Q: What is the target, and where does the binder sit on it?

A: It is a TipAS antibiotic-recognition domain-containing protein from Pediococcus acidilactici. The site is mostly helical, lies largely near the N-terminus of the sequence, and mixes hydrophobic and acidic side chains. Every structure and binding effect here is computed rather than measured.

Q: The binder is an antibody Fv, numbered sequentially along each of VH and VL.

The target sequence is: MEVANQHYLALSEAQLQKADALEKELGTLLREALTQNSDATTAAIFTAHQEWLKIMVGKQYSPAYHQNLAQMYQADERFQRHYDELAGQRGAGQLLSEVILTKLR

The starting binder is: VH: EVQLQESGPGLVKPSETLSLTCTVSGFSFRYIAVSWVRQPPGKGLEWLGVMLLFDMQVYNSVFKSRLTISKDNSKNQVSLKLSSVTAADTAVYYCARFNRDLRSFAYWGQGTLVTVSS VL: DIVLTQSPDSLAVSLGERATINCRASESVSDGDISLLHWFQQKPGQPPKLLIYRASYRASGIPDRFSGSGSRTDFTLTISSLQAEDVAVYYCHQNNSLPMTFGGGTKVEIK

Backbone model:
Amino acid sequence: MEVANQHYLALSEAQLQKADALEKELGTLLREALTQNSDATTAAIFTAHQEWLKIMVGKQYSPAYHQNLAQMYQADERFQRHYDELAGQRGAGQLLSEVILTKLR
Amino acid sequence: EVQLQESGPGLVKPSETLSLTCTVSGFSFRYIAVSWVRQPPGKGLEWLGVMLLFDMQVYNSVFKSRLTISKDNSKNQVSLKLSSVTAADTAVYYCARFNRDLRSFAYWGQGTLVTVSS
Amino acid sequence: DIVLTQSPDSLAVSLGERATINCRASESVSDGDISLLHWFQQKPGQPPKLLIYRASYRASGIPDRFSGSGSRTDFTLTISSLQAEDVAVYYCHQNNSLPMTFGGGTKVEIK
């Protein structure tokens, strides 16, 4: 469903710098998890993605919103490719969706 | 310094697809917002659409069925495709970049004329 | 879609005199206290140039003879003392609502 496009355009440079830092952290964590995962790494992945999403959608964030997004990630190769590129390794996008859906059960 | 440059064929035949590329330099590309705007000769500015995040595009409803805007982060490029063109699509095409401090499209390319003719 | 109606369509003003251009939006273009209504100047053969952002703030390098005012739906661009280099077409633009829209333009000429 449509994301609040006006909210995105209202984001400050500081908020976008934070978002960029979270995505870089997420890429690193996803790469580590694909090699050797742990409960700590899984928790960090979820937290980084949750914080990033709260920036991107603001008040529209909810656990249900987050679940729906993770399901959409599994169905759309553009999202998977984004996270695979971010991590530098195939499977990162699929792993991210699995982490989110597991955490939010 | 932010720079934008439109590129693509200047002549397109009726019924074919108009394809343009905007190359953006001087800033982080991932979170930029880029609009495509056109101006038919002697007429006003028409907003076509905006590319926001990689999966967030918004199109002018008049053009939505024929218009695709896409983003290639590796090349710092935003592309425009307009299918099934007619002579009415002859225009100067501009790309413009959003400035978040101003909350306005402060940076514009020089524009490229696309002529639709047999 | 928000329709922006500019008036007049064209305007002839003597050098050194005041030029006034109006823009009316069919719906409010405010996000809280911020009016997302902008003014662009365009000379022949050139891209549009940002003149006024958020209704009333001059963009970098814009002379102080240019000013903007208004809120919600009614906005005005004023050139307090018209100069020869101000001959151009002026457009209002809103990006409060998507799709973004432009006004029809106002051509300013020297009388």

Each step is compared with the reference, the best design so far. What does VH V58H do?

A: VH Val58, in CDR-H2, only grazes target Glu2 and Asn5. The mutation is predicted to be damaging. Histidine just brushes Asn5, and VL Leu98 loses its packing there, so the ring may disturb its neighbours while adding little.

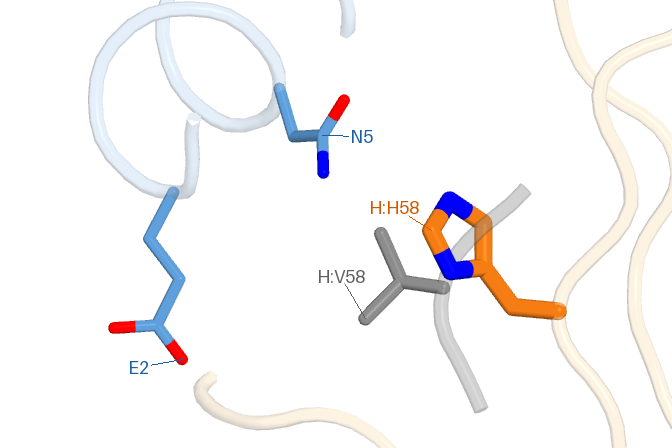
VH V58H near target Glu2 and Asn5, with the old side chain gray, the new one orange and target residues blue. Dashes in these pictures mark polar contacts in a single prediction; only those that persist from model to model count as bonds in the text.

Q: What about VH Y31K?

A: VH Tyr31, in CDR-H1, lies against target Tyr8, Leu16, Ala19, Asp20 and Met56. It hydrogen-bonds to target Glu23 and Trp52, and through its backbone to Tyr8. With lysine, the design is far less likely to bind, by the model. No reliable pose emerges, but lysine presumably cannot replace a ring that combines broad packing with a polar tip.

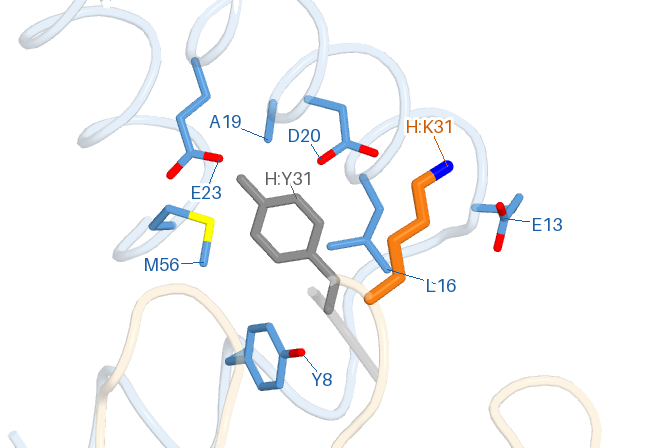
VH Y31K, with target residues including Tyr8, Leu16, Asp20 and Glu23.

Q: And its neighbour, with VH R30Y?

A: VH Arg30 forms salt bridges with target Asp20 and Glu23. The modelled interaction gets weaker with tyrosine. The new contacts are too uncertain to describe, though losing a positive charge beside this acidic patch is a plausible cause.

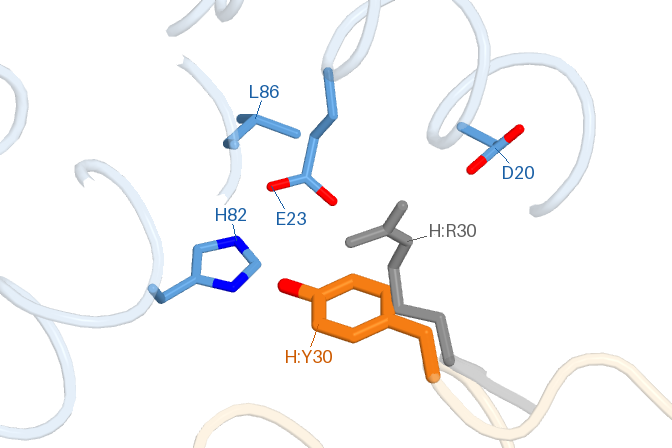
VH R30Y near target Asp20, Glu23, His82 and Leu86.

Q: How does VH D55Y fare?

A: VH Asp55, in CDR-H2, rests against target Phe79. The mutation is predicted to stabilize the complex, and it enters the reference. Tyrosine keeps that contact, while VH Phe54 gains target Arg78 and VH Leu53 loses target Trp52. An aromatic ring probably suits the nonpolar face of Phe79 better than a carboxylate, which is costly to take out of water.

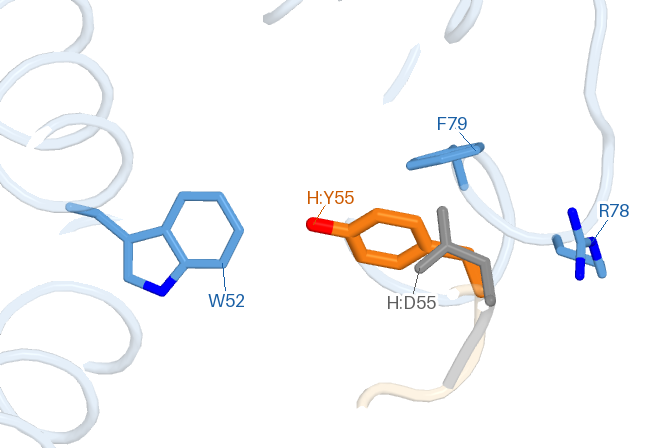
VH D55Y beside target Trp52, Arg78 and Phe79.

Q: What happens with VH L52F?

A: VH Leu52 nestles against target Asn5, Tyr8 and Leu9. This change is predicted to destabilize the complex. Phenylalanine reaches the same residues, but VH Met56 loses contact with target Tyr8, suggesting that the larger ring crowds the loop in this setting.

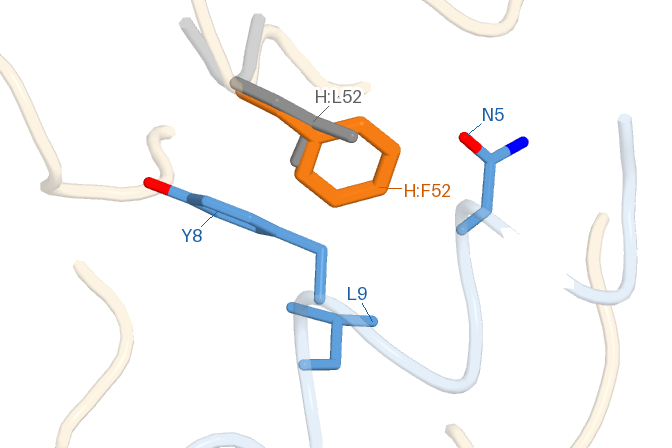
VH L52F with target Asn5, Tyr8 and Leu9.

Q: And VH S28P?

A: VH Ser28, in CDR-H1, makes no lasting contact with the target. Proline is predicted to be tolerated, with no gain, so the reference stays. It also stays clear of the target, which probably explains the unchanged result.

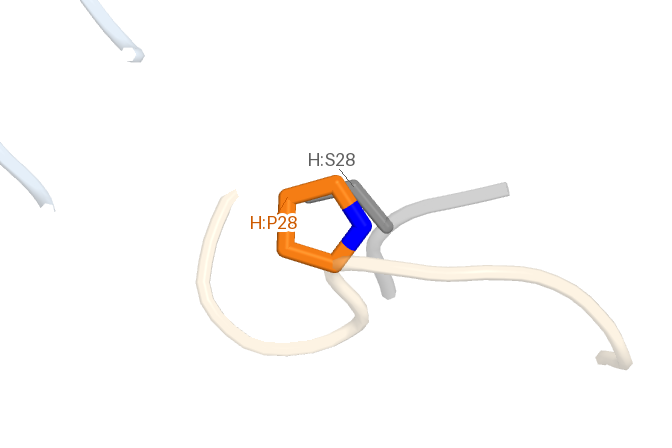
VH S28P, with no target residue close enough to be drawn.

Q: What about VH I32F+L52T+L53F together with VL L98F?

A: VH Ile32 skims target Tyr8, and VH Leu53 packs against it. VH Leu52 meets target Asn5, Tyr8 and Leu9, and VL Leu98 meets Asn5. The combination is less likely to bind, by the model.

VH Phe32 makes a backbone hydrogen bond to target Tyr8, VH Thr52 hydrogen-bonds to target Asn5, VH Phe53 adds target Met56, and VL Phe98 adds target Gln6 and Leu9. However, VH position 52 gives up Leu9, and VH Met56 leaves Asn5 and Tyr8. These losses may outweigh the gains, but no single mutation can be blamed.

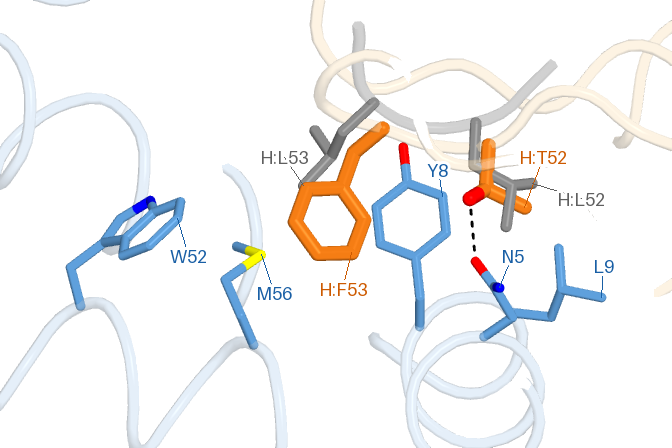
VH L52T+L53F near target Asn5, Tyr8, Leu9, Trp52 and Met56.

Q: What does VH R100N do?

A: VH Arg100, in CDR-H3, hydrogen-bonds to target Tyr8 and to the backbone of Tyr8 and Leu11, and leans on Tyr8 and Leu16. The modelled interaction gets stronger, making this the new reference.

Asparagine hydrogen-bonds to the target backbone at Tyr8, Leu9 and Leu11, packs along Leu11, Ser12, Glu13 and Leu16, and bonds to Glu13 through its own backbone. Its short amide, both donor and acceptor, seems to fit this turn between helices better than a long arginine. Elsewhere, VH Ser28 gains a hydrogen bond to target Asp20.

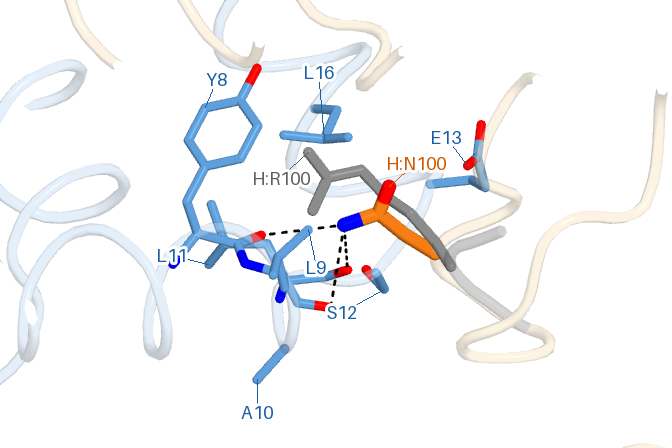
VH R100N beside target Tyr8 through Glu13 and Leu16.

Q: How about VH Y31N+R97Y+F98L+D101G?

A: VH Tyr31 holds its place around target Leu16, Glu23 and Trp52, and VH Phe98 touches target Leu9. VH Arg97 forms a salt bridge with target Glu13, whose backbone hydrogen-bonds to VH Asp101. The set is predicted to be severely damaging and yields no dependable pose. Removing aromatic packing and polar anchors at once is the likely cause, though their shares cannot be separated.

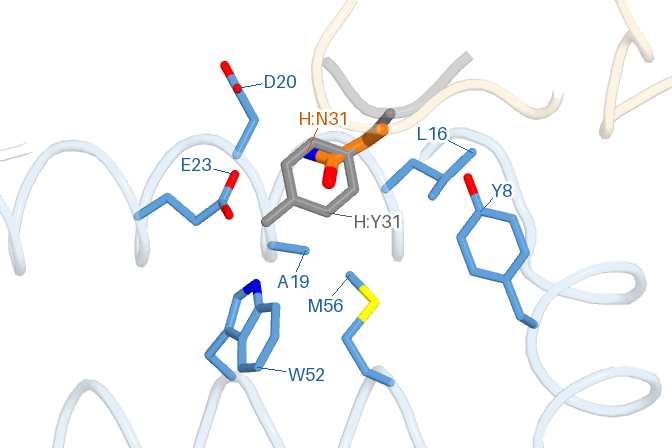
VH Y31N, with target residues including Leu16, Asp20, Glu23 and Trp52.

Q: What does VH S28P do on the present reference?

A: VH Ser28 now has its hydrogen bond to target Asp20. The modelled interaction stays about as strong, and the reference is kept. Proline packs against Asp20 and VH Phe27 reaches target Leu16, which may offset the lost bond.

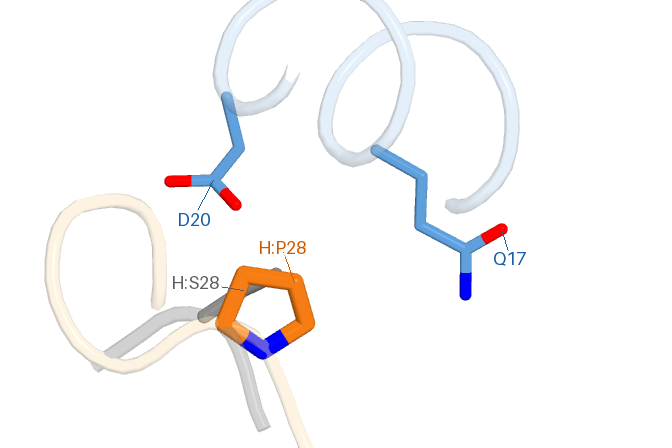
VH S28P near target Gln17 and Asp20.

Q: And VH M56N?

A: VH Met56 lies over target Ala4, Asn5 and Tyr8. The variant is about as likely to bind, by the model, and is not carried forward. Asparagine hydrogen-bonds to target Arg78, and the VH Leu53 backbone to target Asn5 and Tyr8. Meanwhile, VH Arg30 loses its salt bridge to target Asp20, and VH Tyr31 leaves Tyr8. The shifted pose appears to be an even trade.

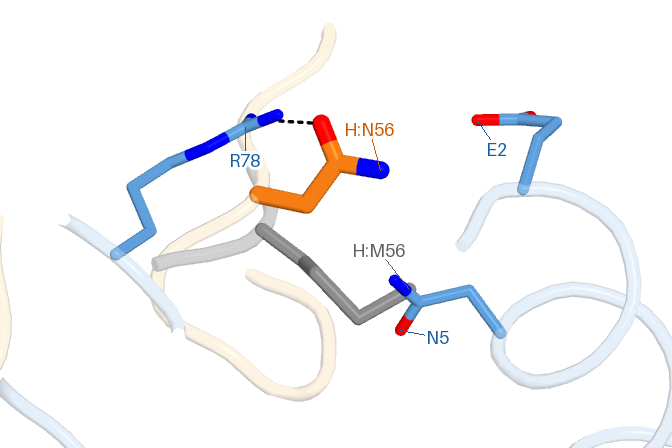
VH M56N near target Glu2, Asn5 and Arg78, with the old binder laid onto the new pose.

Q: What comes of VH D101M?

A: VH Asp101 touches target Glu13 and hydrogen-bonds to its backbone. Replacing it is predicted to destabilize the complex. Methionine hardly reaches Glu13, and the salt bridge from VH Arg97 to that residue disappears. Aspartate probably helps organize this polar network in a way that a nonpolar side chain cannot.

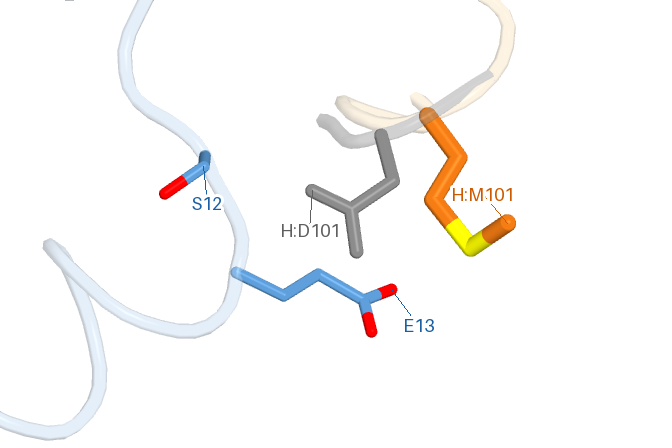
VH D101M beside target Ser12 and Glu13.

Q: What about VL L98F alone?

A: VL Leu98, in CDR-L3, now has only a glancing contact with target Asn5. The mutation is predicted to be tolerated, leaving the reference unchanged. Phenylalanine spreads over target Glu2, Asn5, Gln6 and Leu9, while VH Ser28 loses its bond to target Asp20. The wider contact brings no clear predicted benefit.

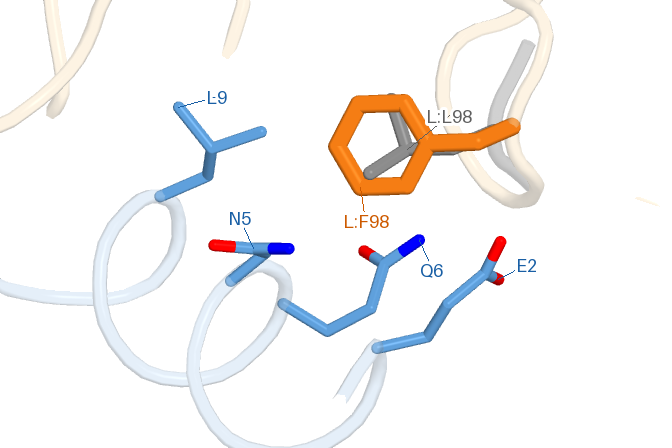
VL L98F with target Glu2, Asn5, Gln6 and Leu9.

Q: How does VH Y31E turn out?

A: VH Tyr31 sits among target Tyr8, Leu16, Ala19, Asp20, Glu23 and Met56, hydrogen-bonding to Glu23 and Trp52. With glutamate, the modelled interaction gets weaker. Some packing survives, but those hydrogen bonds go, and a negative charge lands close to Asp20 and Glu23, which probably repel it.

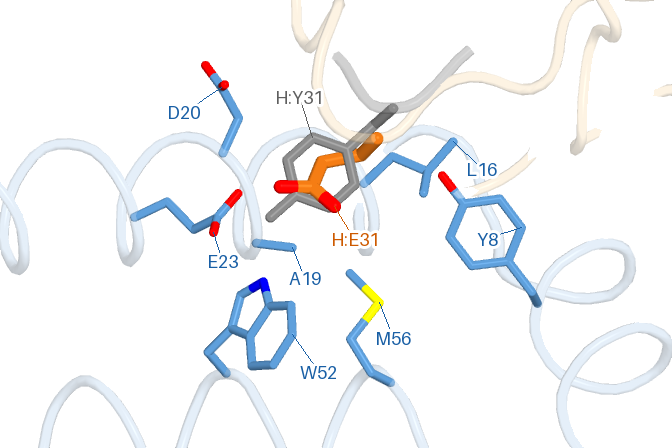
VH Y31E, with target residues including Ala19, Asp20, Glu23 and Trp52.

Q: And VH Y31W?

A: This replaces the same tyrosine, with the same partners, and is predicted to be damaging. Tryptophan keeps most of the packing and hydrogen-bonds to target Asp20, but no longer to target Glu23 or Trp52. VH Ser28 and Arg30 also lose their polar links to Asp20. An aromatic ring alone seems insufficient, so tyrosine's size and hydroxyl probably both matter.

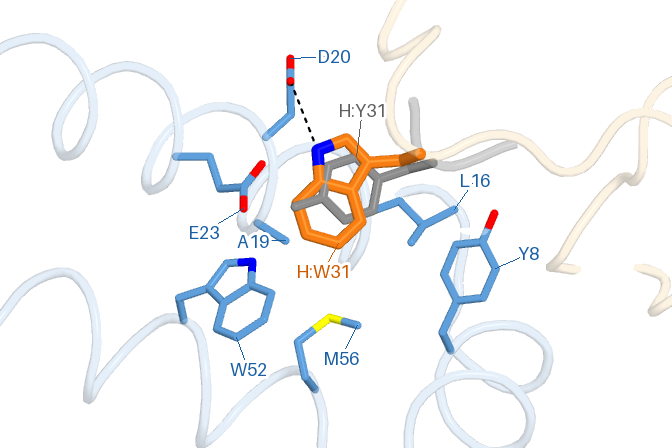
VH Y31W, with target residues including Asp20, Glu23, Trp52 and Met56.

Q: What does VH S28P+A33I+L52F+M56N do?

A: VH Ser28 hydrogen-bonds to target Asp20, and VH Ala33 grazes target Leu9. VH Leu52 covers target Asn5, Tyr8 and Leu9, while VH Met56 covers target Ala4, Asn5 and Tyr8. Together, the mutations are predicted to be advantageous, and the design becomes the reference.

VH Pro28 packs against target Gln17 and Asp20, and VH Phe52 against target Asn5 and Leu9. VH Ile33 and Asn56 only brush Leu9 and Asn5, respectively. VH Phe27 gains target Glu13 and Leu16, VH Arg30 swaps its salt bridge with target Asp20 for a hydrogen bond to target His82, and VH Tyr31 leaves target Tyr8.

Singly, S28P and M56N are predicted to be neutral and L52F damaging, the latter on an earlier reference, while A33I never appears alone. Perhaps the smaller VH Asn56 makes room for VH Phe52, but the credit belongs to the set.

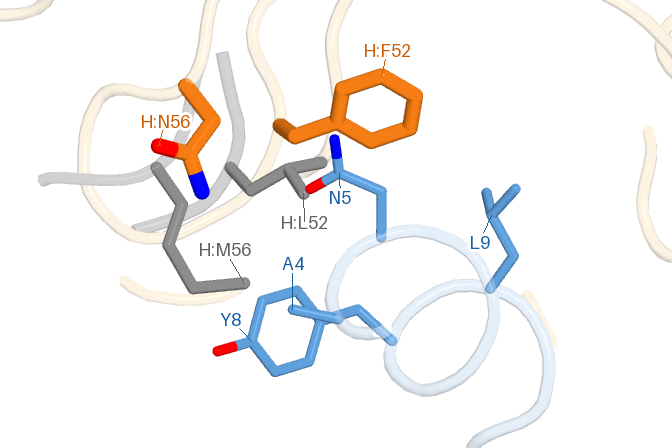
VH L52F+M56N near target Ala4, Asn5, Tyr8 and Leu9.

Q: Which design is best overall?

A: It is the one carrying VH S28P+A33I+L52F+D55Y+M56N+R100N, with VL unchanged. By the model, it is far more likely to bind than the starting design, and its interface is predicted with confidence.

Its sequence is: VH: EVQLQESGPGLVKPSETLSLTCTVSGFPFRYIIVSWVRQPPGKGLEWLGVMFLFYNQVYNSVFKSRLTISKDNSKNQVSLKLSSVTAADTAVYYCARFNNDLRSFAYWGQGTLVTVSS VL: DIVLTQSPDSLAVSLGERATINCRASESVSDGDISLLHWFQQKPGQPPKLLIYRASYRASGIPDRFSGSGSRTDFTLTISSLQAEDVAVYYCHQNNSLPMTFGGGTKVEIK

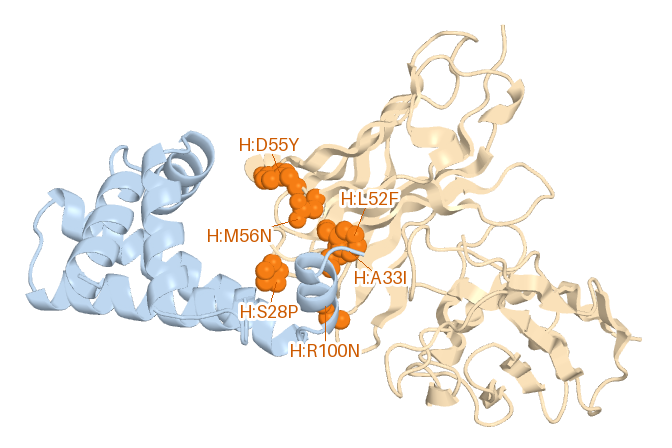
The whole final complex, with the target pale blue, the binder pale orange and side chains that differ from the start as orange spheres.

Q: So what does this target want from a binder?

A: The predictions favor an interface carried mainly by VH. They favor tyrosine at VH position 31, packing around target Leu16 and Met56 and hydrogen-bonding to target Glu23 and Trp52. At VH position 100 they favor a compact amide that bonds to the target backbone, with VH Arg97 and Asp101 holding target Glu13.

Around that core, the best model places rings against the helices: VH Phe27 and Pro28 near target Gln17, VH Phe52 and Phe98 on target Leu9, and VH Phe54 on target Tyr8. Tyrosine is favored over aspartate at VH position 55, although its contact with target Phe79 does not persist in the final interface.

The predictions argue against lysine, glutamate or tryptophan at VH position 31, tyrosine at 30, histidine at 58 and methionine at 101. They also discourage adding bulk simply to touch more of the target: phenylalanine at VH position 52 is favored only alongside other mutations.